Engineer: The binder covers a mostly helical surface of a HepT-like domain-containing protein, with a nonpolar patch and an adjoining loop at one end and polar, charged side chains at the other.

The target sequence is: MDELIREILAEKEHILGTLQALEKTLEREEKTIIELSAIATFLQDTYNGMENILKRILKFKGISVPHTGQWHKDLLNTAVNNQIISYELSRRMDEYRAFRHFFVHGYGIMLDEEKLMPLAKELPGLWGNFEDELNAFINSLREGK

The starting minibinder, 89 residues long, is: GEEERLREELSRAFGEALGLRDELRDRADDGLAETPESIAFAREREAVVEELFRVTYRLLPDPDDQRRLVQIVLGDPILRRFEVFLAAQ

Predicted structure:
């Protein structure tokens, strides 16, 4: 339990730093390839941080994630099935998983401002909702002692 | 043109480098860091990092912009390697 909490807090700190950098980048009036690359990196790093938190919780609970070719999608489904996050939250997260998938596999998702901006603008709110559900879950674990 | 081609090359190599970083992290978390598969992924990532250096150097005329992009994409440890690459150009 104490080790899990330390790992989660470390990931939260990283995510908050990434989101602060994202906010500063979004404030720039003109977005060159440097700004768009930063935004894409911050989207991926924030999403990876949320996945890392889910992985550590599942590992703490001794729950295996199916190791198929769709491991990242299976992770989200497993987290929902174990009531770590809501189905609604997982659907919003899945948009970022899909972006990551197409971006890293070169499926024509380029560094495109029109595709990046909706995801970038919604990400801080998504993190807030994830954090709320995470806190509720962690509190339930502590109460179950 | 050449700039558009270089931007496409950059986006592709960038995505691949991040994907390989994530794969290596996931495998290390599962205790698989020393397997032949993980060693192969690490070698592939090294080749992609070198490609990123070359494309970044050709695409961006300002060395400070080049450094910022490498730092954003690959982080501070790799930025040190990029400095060595720049000195050799």

How do they fit together?

Analyst: All structures and binding outcomes here are computed, not measured. The binder's first helix runs from target Ile33 and Met110, past Phe103, to Asp45 and Lys55. Its third helix rests on target Ile34 and Ala38. Each mutant is made from and compared with the incumbent, the best design so far.

Engineer: What does L18Y do in the first helix?

Analyst: It is predicted to diminish binding sharply. Leu18 lies against target Gln44, whereas the tyrosine mutant has no reliable placement. The ring may be too bulky for that space.

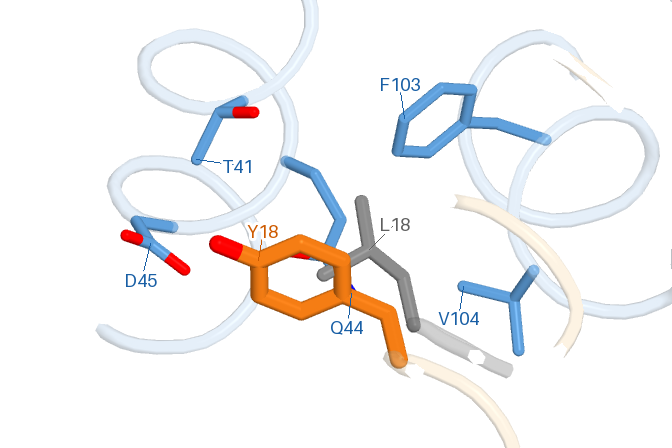
L18Y near target Thr41, Gln44 and Phe103, with the old side chain gray, the new one orange and target residues blue. Here and below, any dashes link polar atoms that lie close in one sampled model; some don't hold up in repeat predictions, and the text doesn't count them.

Engineer: And L18F, the same ring without the hydroxyl?

Analyst: Predicted binding again diminishes greatly. With leucine's contact to target Gln44 replaced, no convincing pose emerges. Both rings fare badly, which suggests a problem of size or shape, so Leu18 stays.

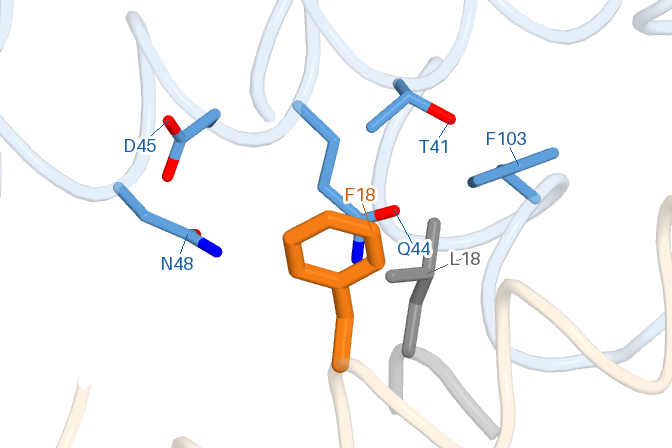
L18F beside target Thr41, Gln44 and Phe103.

Engineer: What about I72T, in the third helix?

Analyst: Binding is predicted to be essentially unchanged. Both side chains rest on target Ala38, so a smaller branched residue apparently suffices. The incumbent keeps isoleucine.

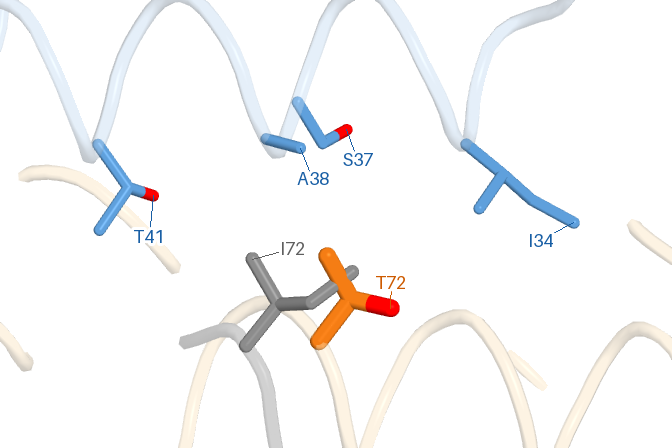
I72T with target Ile34, Ser37, Ala38 and Thr41.

Engineer: How does S11V fare in the first helix?

Analyst: It is expected to diminish binding severely. Ser11 grazes target Phe103 and the loop from Ile109 to Leu111, while the mutant cannot be placed with confidence. Valine removes a hydroxyl and adds a branch, perhaps crowding that loop.

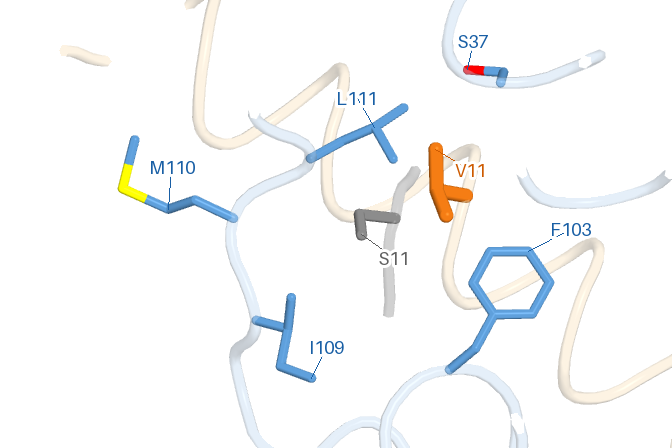
S11V near target Phe103, Ile109, Met110 and Leu111.

Engineer: What happens with L52A, in the second helix?

Analyst: This substitution is predicted to boost binding, and the mutant becomes the incumbent. Neither leucine nor alanine has a lasting target contact. Elsewhere, binder Leu18 gains target Phe103, binder Phe14 loses target Phe103 and Leu111, and binder Leu10 loses target Ile33. The smaller side chain may let the helices settle differently, but these contacts do not explain the gain.

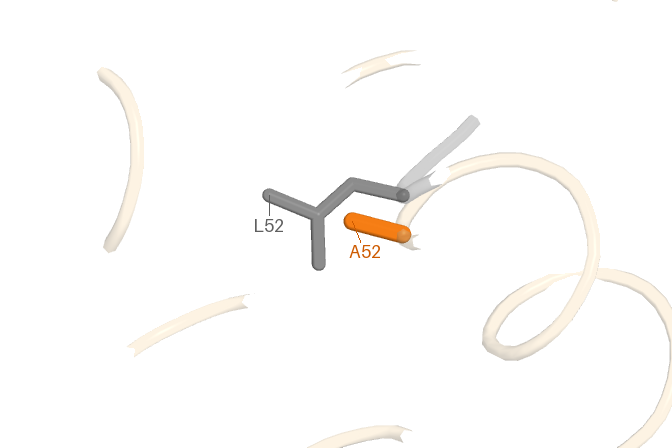
L52A, with no target residue close enough to draw.

Engineer: With Ala52 carried forward, what does R21E do in the first helix?

Analyst: Modelled binding diminishes steeply. Arg21 forms a salt bridge with target Asp45, and the mutant has no dependable pose. Glutamate would put a negative charge opposite that aspartate, probably turning attraction into repulsion.

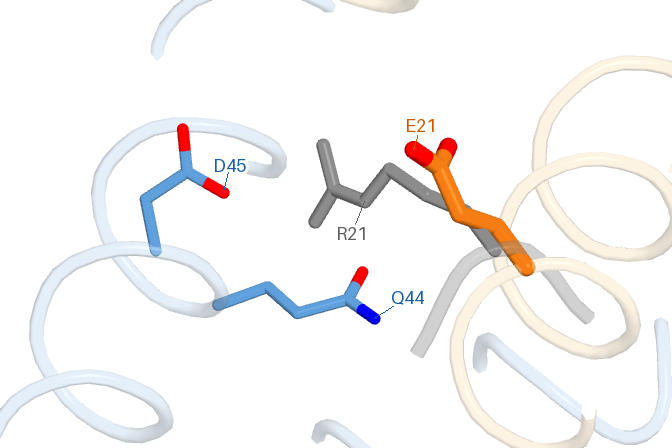
R21E with target Gln44 and Asp45.

Engineer: And R7G, near the start of that helix?

Analyst: It is predicted to diminish binding greatly. Arg7 packs against target Ile33, while glycine only brushes Ile33, Ser37 and Leu111. The binder shifts: its Glu3, Ser11 and Val73 pick up target Ile33, Phe103 and Ala38, respectively, while its Ser11, Phe14 and Leu18 lose target Leu111, Ser37 and Phe103. Arginine's long carbon stem likely supplies useful packing, and glycine may also loosen the helix.

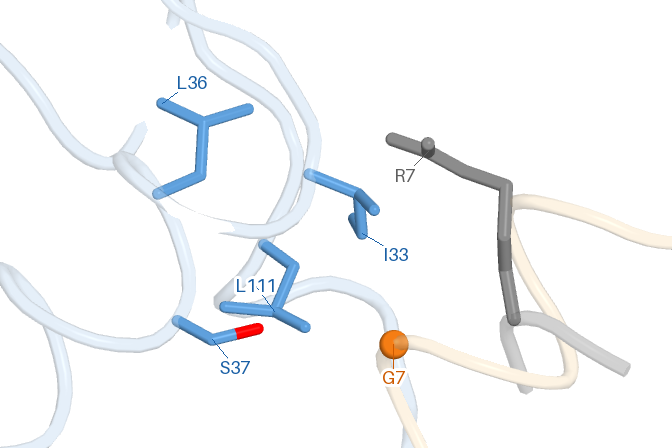
R7G near target Ile33, Ser37 and Leu111.

Engineer: What comes of A42R, in the second helix?

Analyst: Binding is heavily diminished in the prediction. Ala42 has no stable target contact, yet arginine leaves the pose uncertain. The contacts offer no explanation, though a long, charged side chain might disturb the binder's own fold.

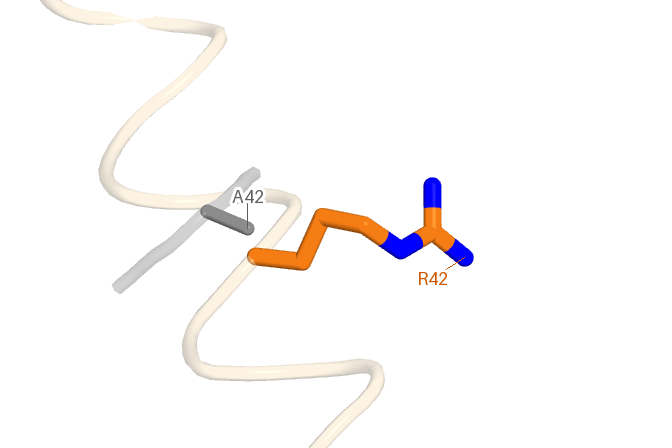
A42R laid onto the incumbent's pose, with no target residue near enough to draw.

Engineer: Back in the first helix, how about D26S?

Analyst: That is expected to diminish binding sharply. Asp26 pairs with target Lys55, and the serine mutant finds no reliable pose. A short, neutral side chain cannot keep this salt bridge, which may anchor that end of the helix.

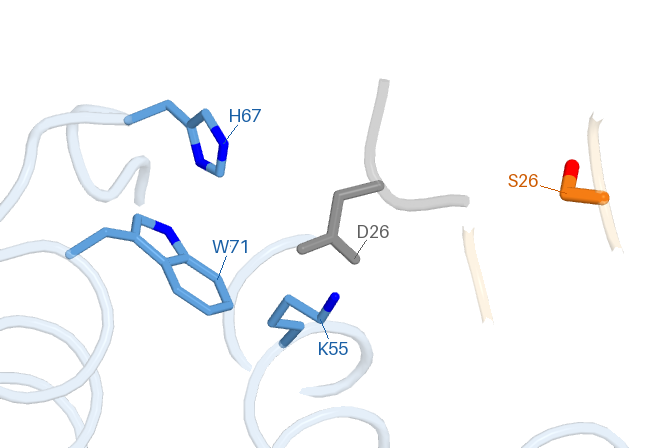
D26S overlaid on the incumbent's pose, near target Lys55, His67 and Trp71.

Engineer: Suppose position 11 stays polar, with S11N?

Analyst: Predicted binding diminishes drastically. In this incumbent Ser11 sits against target Leu111, whereas asparagine leaves the placement unresolved. Nonpolar valine and polar asparagine both do poorly, so serine's small size probably matters.

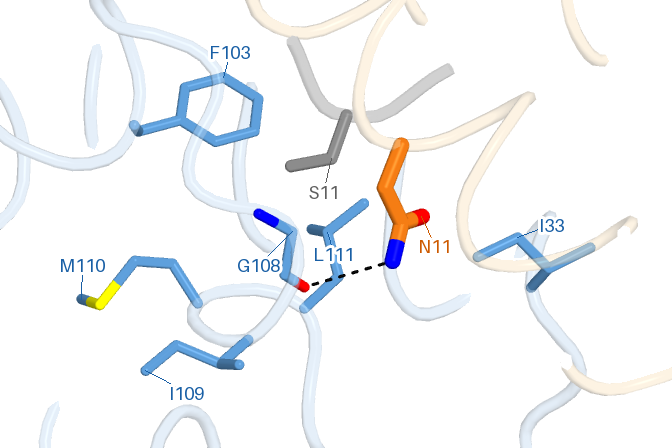
S11N among target Phe103, Ile109, Met110 and Leu111.

Engineer: One turn along, what does F14S do?

Analyst: It is predicted to diminish binding by a wide margin. Phe14 presses on target Ser37, while serine only skims target Thr41 and Phe103, and the binder moves. Removing the ring plausibly leaves a gap.

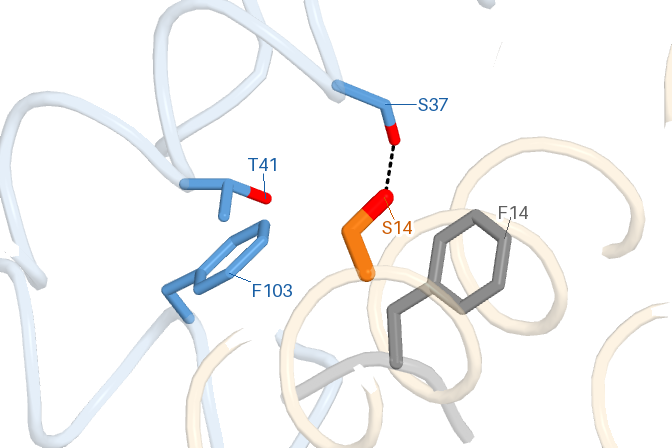
F14S with target Ser37, Thr41 and Phe103.

Engineer: And E23Q, farther down the first helix?

Analyst: Computed binding is greatly diminished. Glu23 makes only glancing contact with target His67, yet the glutamine mutant has no trustworthy pose. The charge may matter, but so faint a contact does not account for the loss.

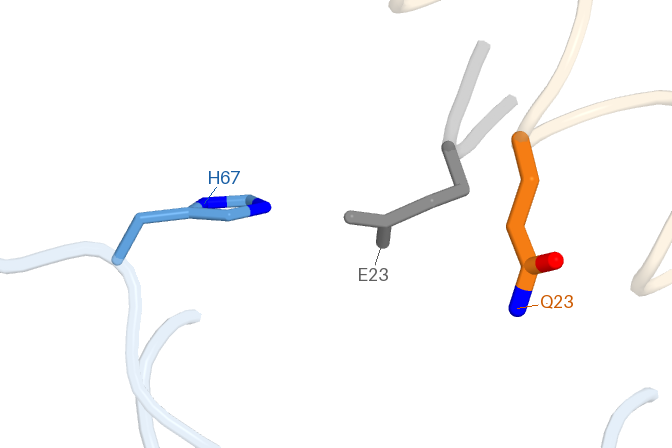
E23Q laid onto the incumbent's pose beside target His67.

Engineer: What if position 14 stays hydrophobic, with F14L?

Analyst: Leucine is also predicted to diminish binding severely. The ring that meets target Ser37 is gone, and no clear pose remains. Hydrophobicity alone seems insufficient here.

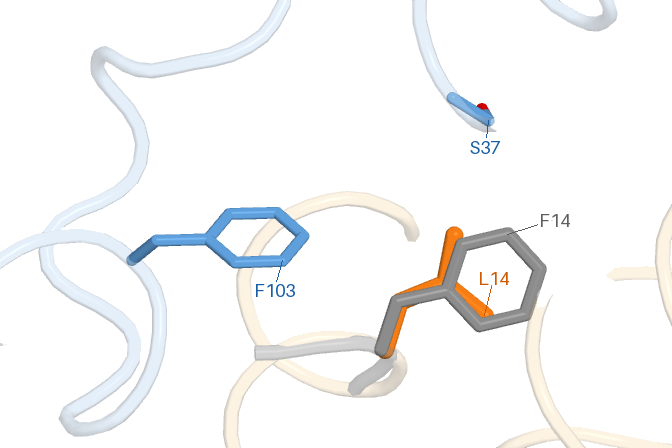
F14L near target Ser37 and Phe103.

Engineer: Next door, how does G15W fare?

Analyst: Expected binding diminishes steeply. Gly15 lightly touches target Phe103 and Val104, and the tryptophan mutant cannot be reliably positioned. The helix probably passes too close to the target to admit so large a side chain.

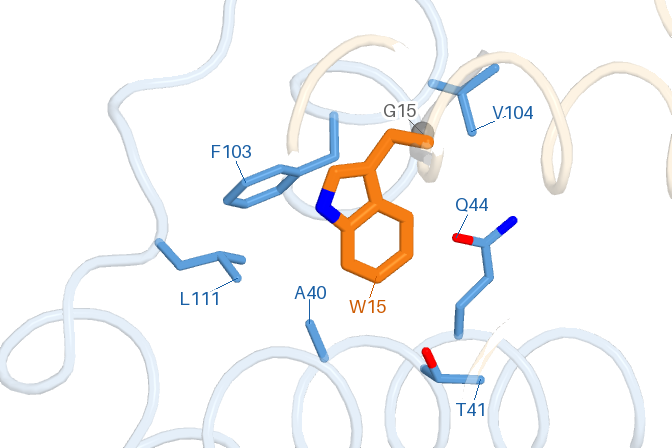
G15W with target Thr41, Gln44, Phe103 and Val104.

Engineer: What about F14Q?

Analyst: It greatly diminishes predicted binding. Phenylalanine's packing on target Ser37 gives way to an uncertain pose. Serine, leucine and glutamine all fall short, suggesting that this position needs a broad, flat ring.

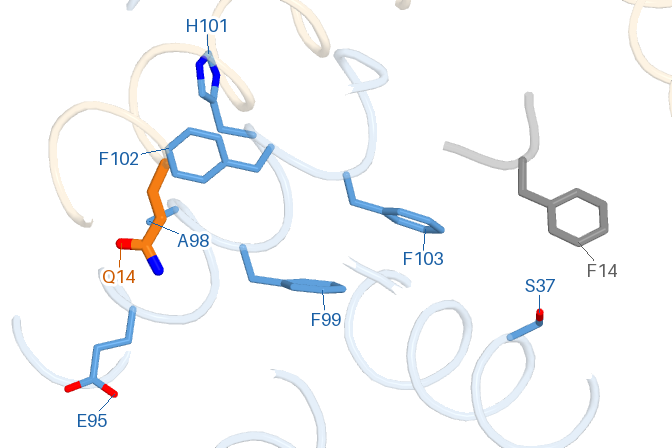
F14Q overlaid on the incumbent's pose, with target residues including Ser37, Phe102 and Phe103.

Engineer: R21K keeps the positive charge. What is the outcome?

Analyst: Binding is predicted to diminish sharply. Arg21's salt bridge to target Asp45 disappears, and lysine holds no steady contact, although binder Asp22 gains a hydrogen bond to target Asn48. Taken with R21E, this points to a need for arginine's reach and forked tip as well as its charge.

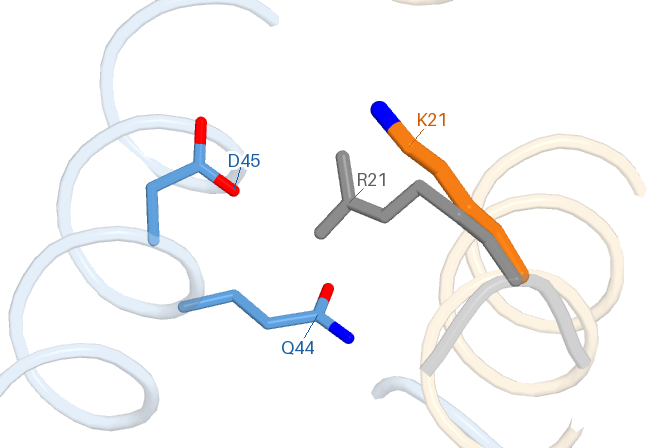
R21K beside target Gln44 and Asp45.

Engineer: And D29N, at the end of the first helix?

Analyst: Modelled binding diminishes drastically. Asp29 bridges to target Lys55 in the starting design but only grazes target Arg56 in the incumbent, and asparagine yields no settled pose. Weaker attraction to this positive patch is a possible cause.

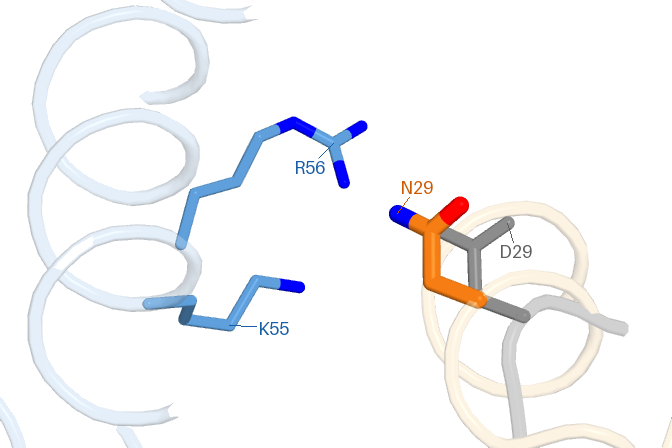
D29N near target Lys55 and Arg56.

Engineer: What does L59F do in the second helix?

Analyst: It is expected to diminish binding heavily. Leu59 nestles against target Ile33, while the mutant has no credible placement. A rigid ring may fit poorly where two aliphatic side chains meet.

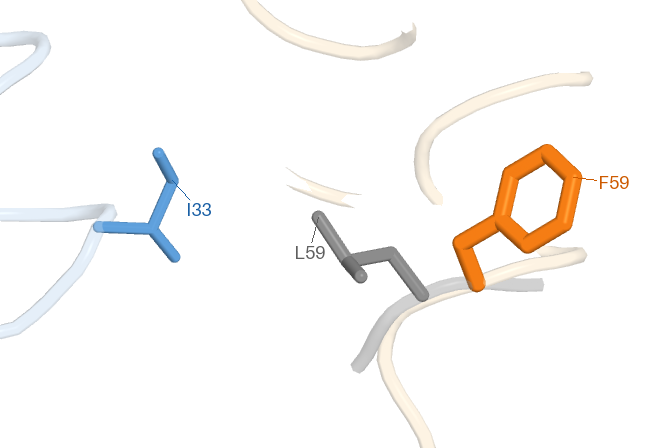
L59F beside target Ile33.

Engineer: How about E8F, early in the first helix?

Analyst: It is predicted to boost binding greatly, making this mutant the incumbent. Glu8 only brushes target Gly108, whereas Phe8 packs against both Gly108 and Met110. Glycine leaves its backbone accessible and methionine offers a flexible, nonpolar surface, which likely suits a ring better than a carboxylate.

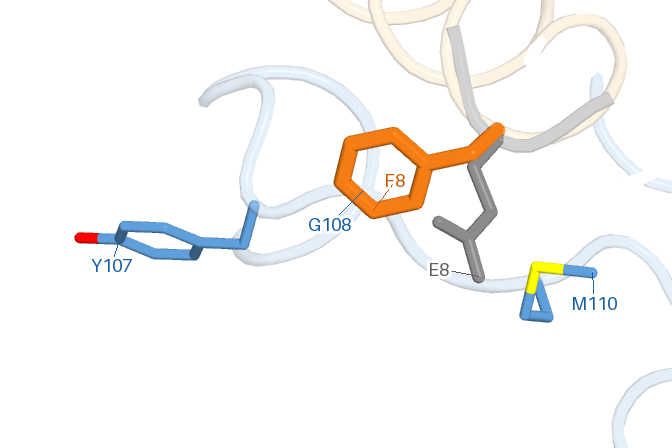
E8F with target Tyr107, Gly108 and Met110.

Engineer: Which design ranks highest overall?

Analyst: The one carrying L52A and E8F. Its predicted binding is far better than the starting design's, and its interface is modelled with confidence.

Its sequence is: GEEERLRFELSRAFGEALGLRDELRDRADDGLAETPESIAFAREREAVVEEAFRVTYRLLPDPDDQRRLVQIVLGDPILRRFEVFLAAQ

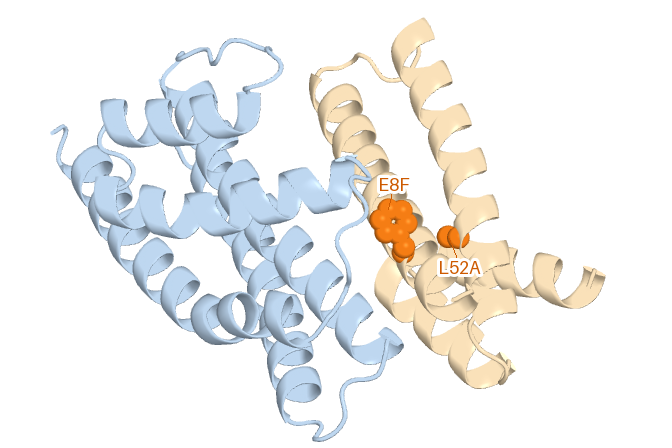
The whole final complex, with the target pale blue, the binder pale orange and the substituted side chains Phe8 and Ala52 as orange spheres.

Engineer: So what does this target want from a binder?

Analyst: The predictions favor a first helix with aromatic rings at position 8, against target Gly108 and Met110, and position 14, against target Ser37. They favor small residues at 11 and 15, with binder Ser11 hydrogen-bonding to the backbone of target Ile109 in the best design, and leucine at 18, against target Thr41 and Phe103. At the polar end, binder Arg21 pairs with target Asp45, and binder Asp26 with target Lys55.

Binder Arg7 and Leu59 cover target Ile33, while the third helix covers target Ile34 and Ala38, tolerating isoleucine or threonine at binder position 72. Away from the interface, alanine is preferred to leucine at 52 and to arginine at 42.

The predictions disfavor extra bulk at binder positions 11, 15, 18 and 59, replacing Phe14, glycine at 7, even lysine at 21, and neutralizing the acidic residues at 23, 26 and 29.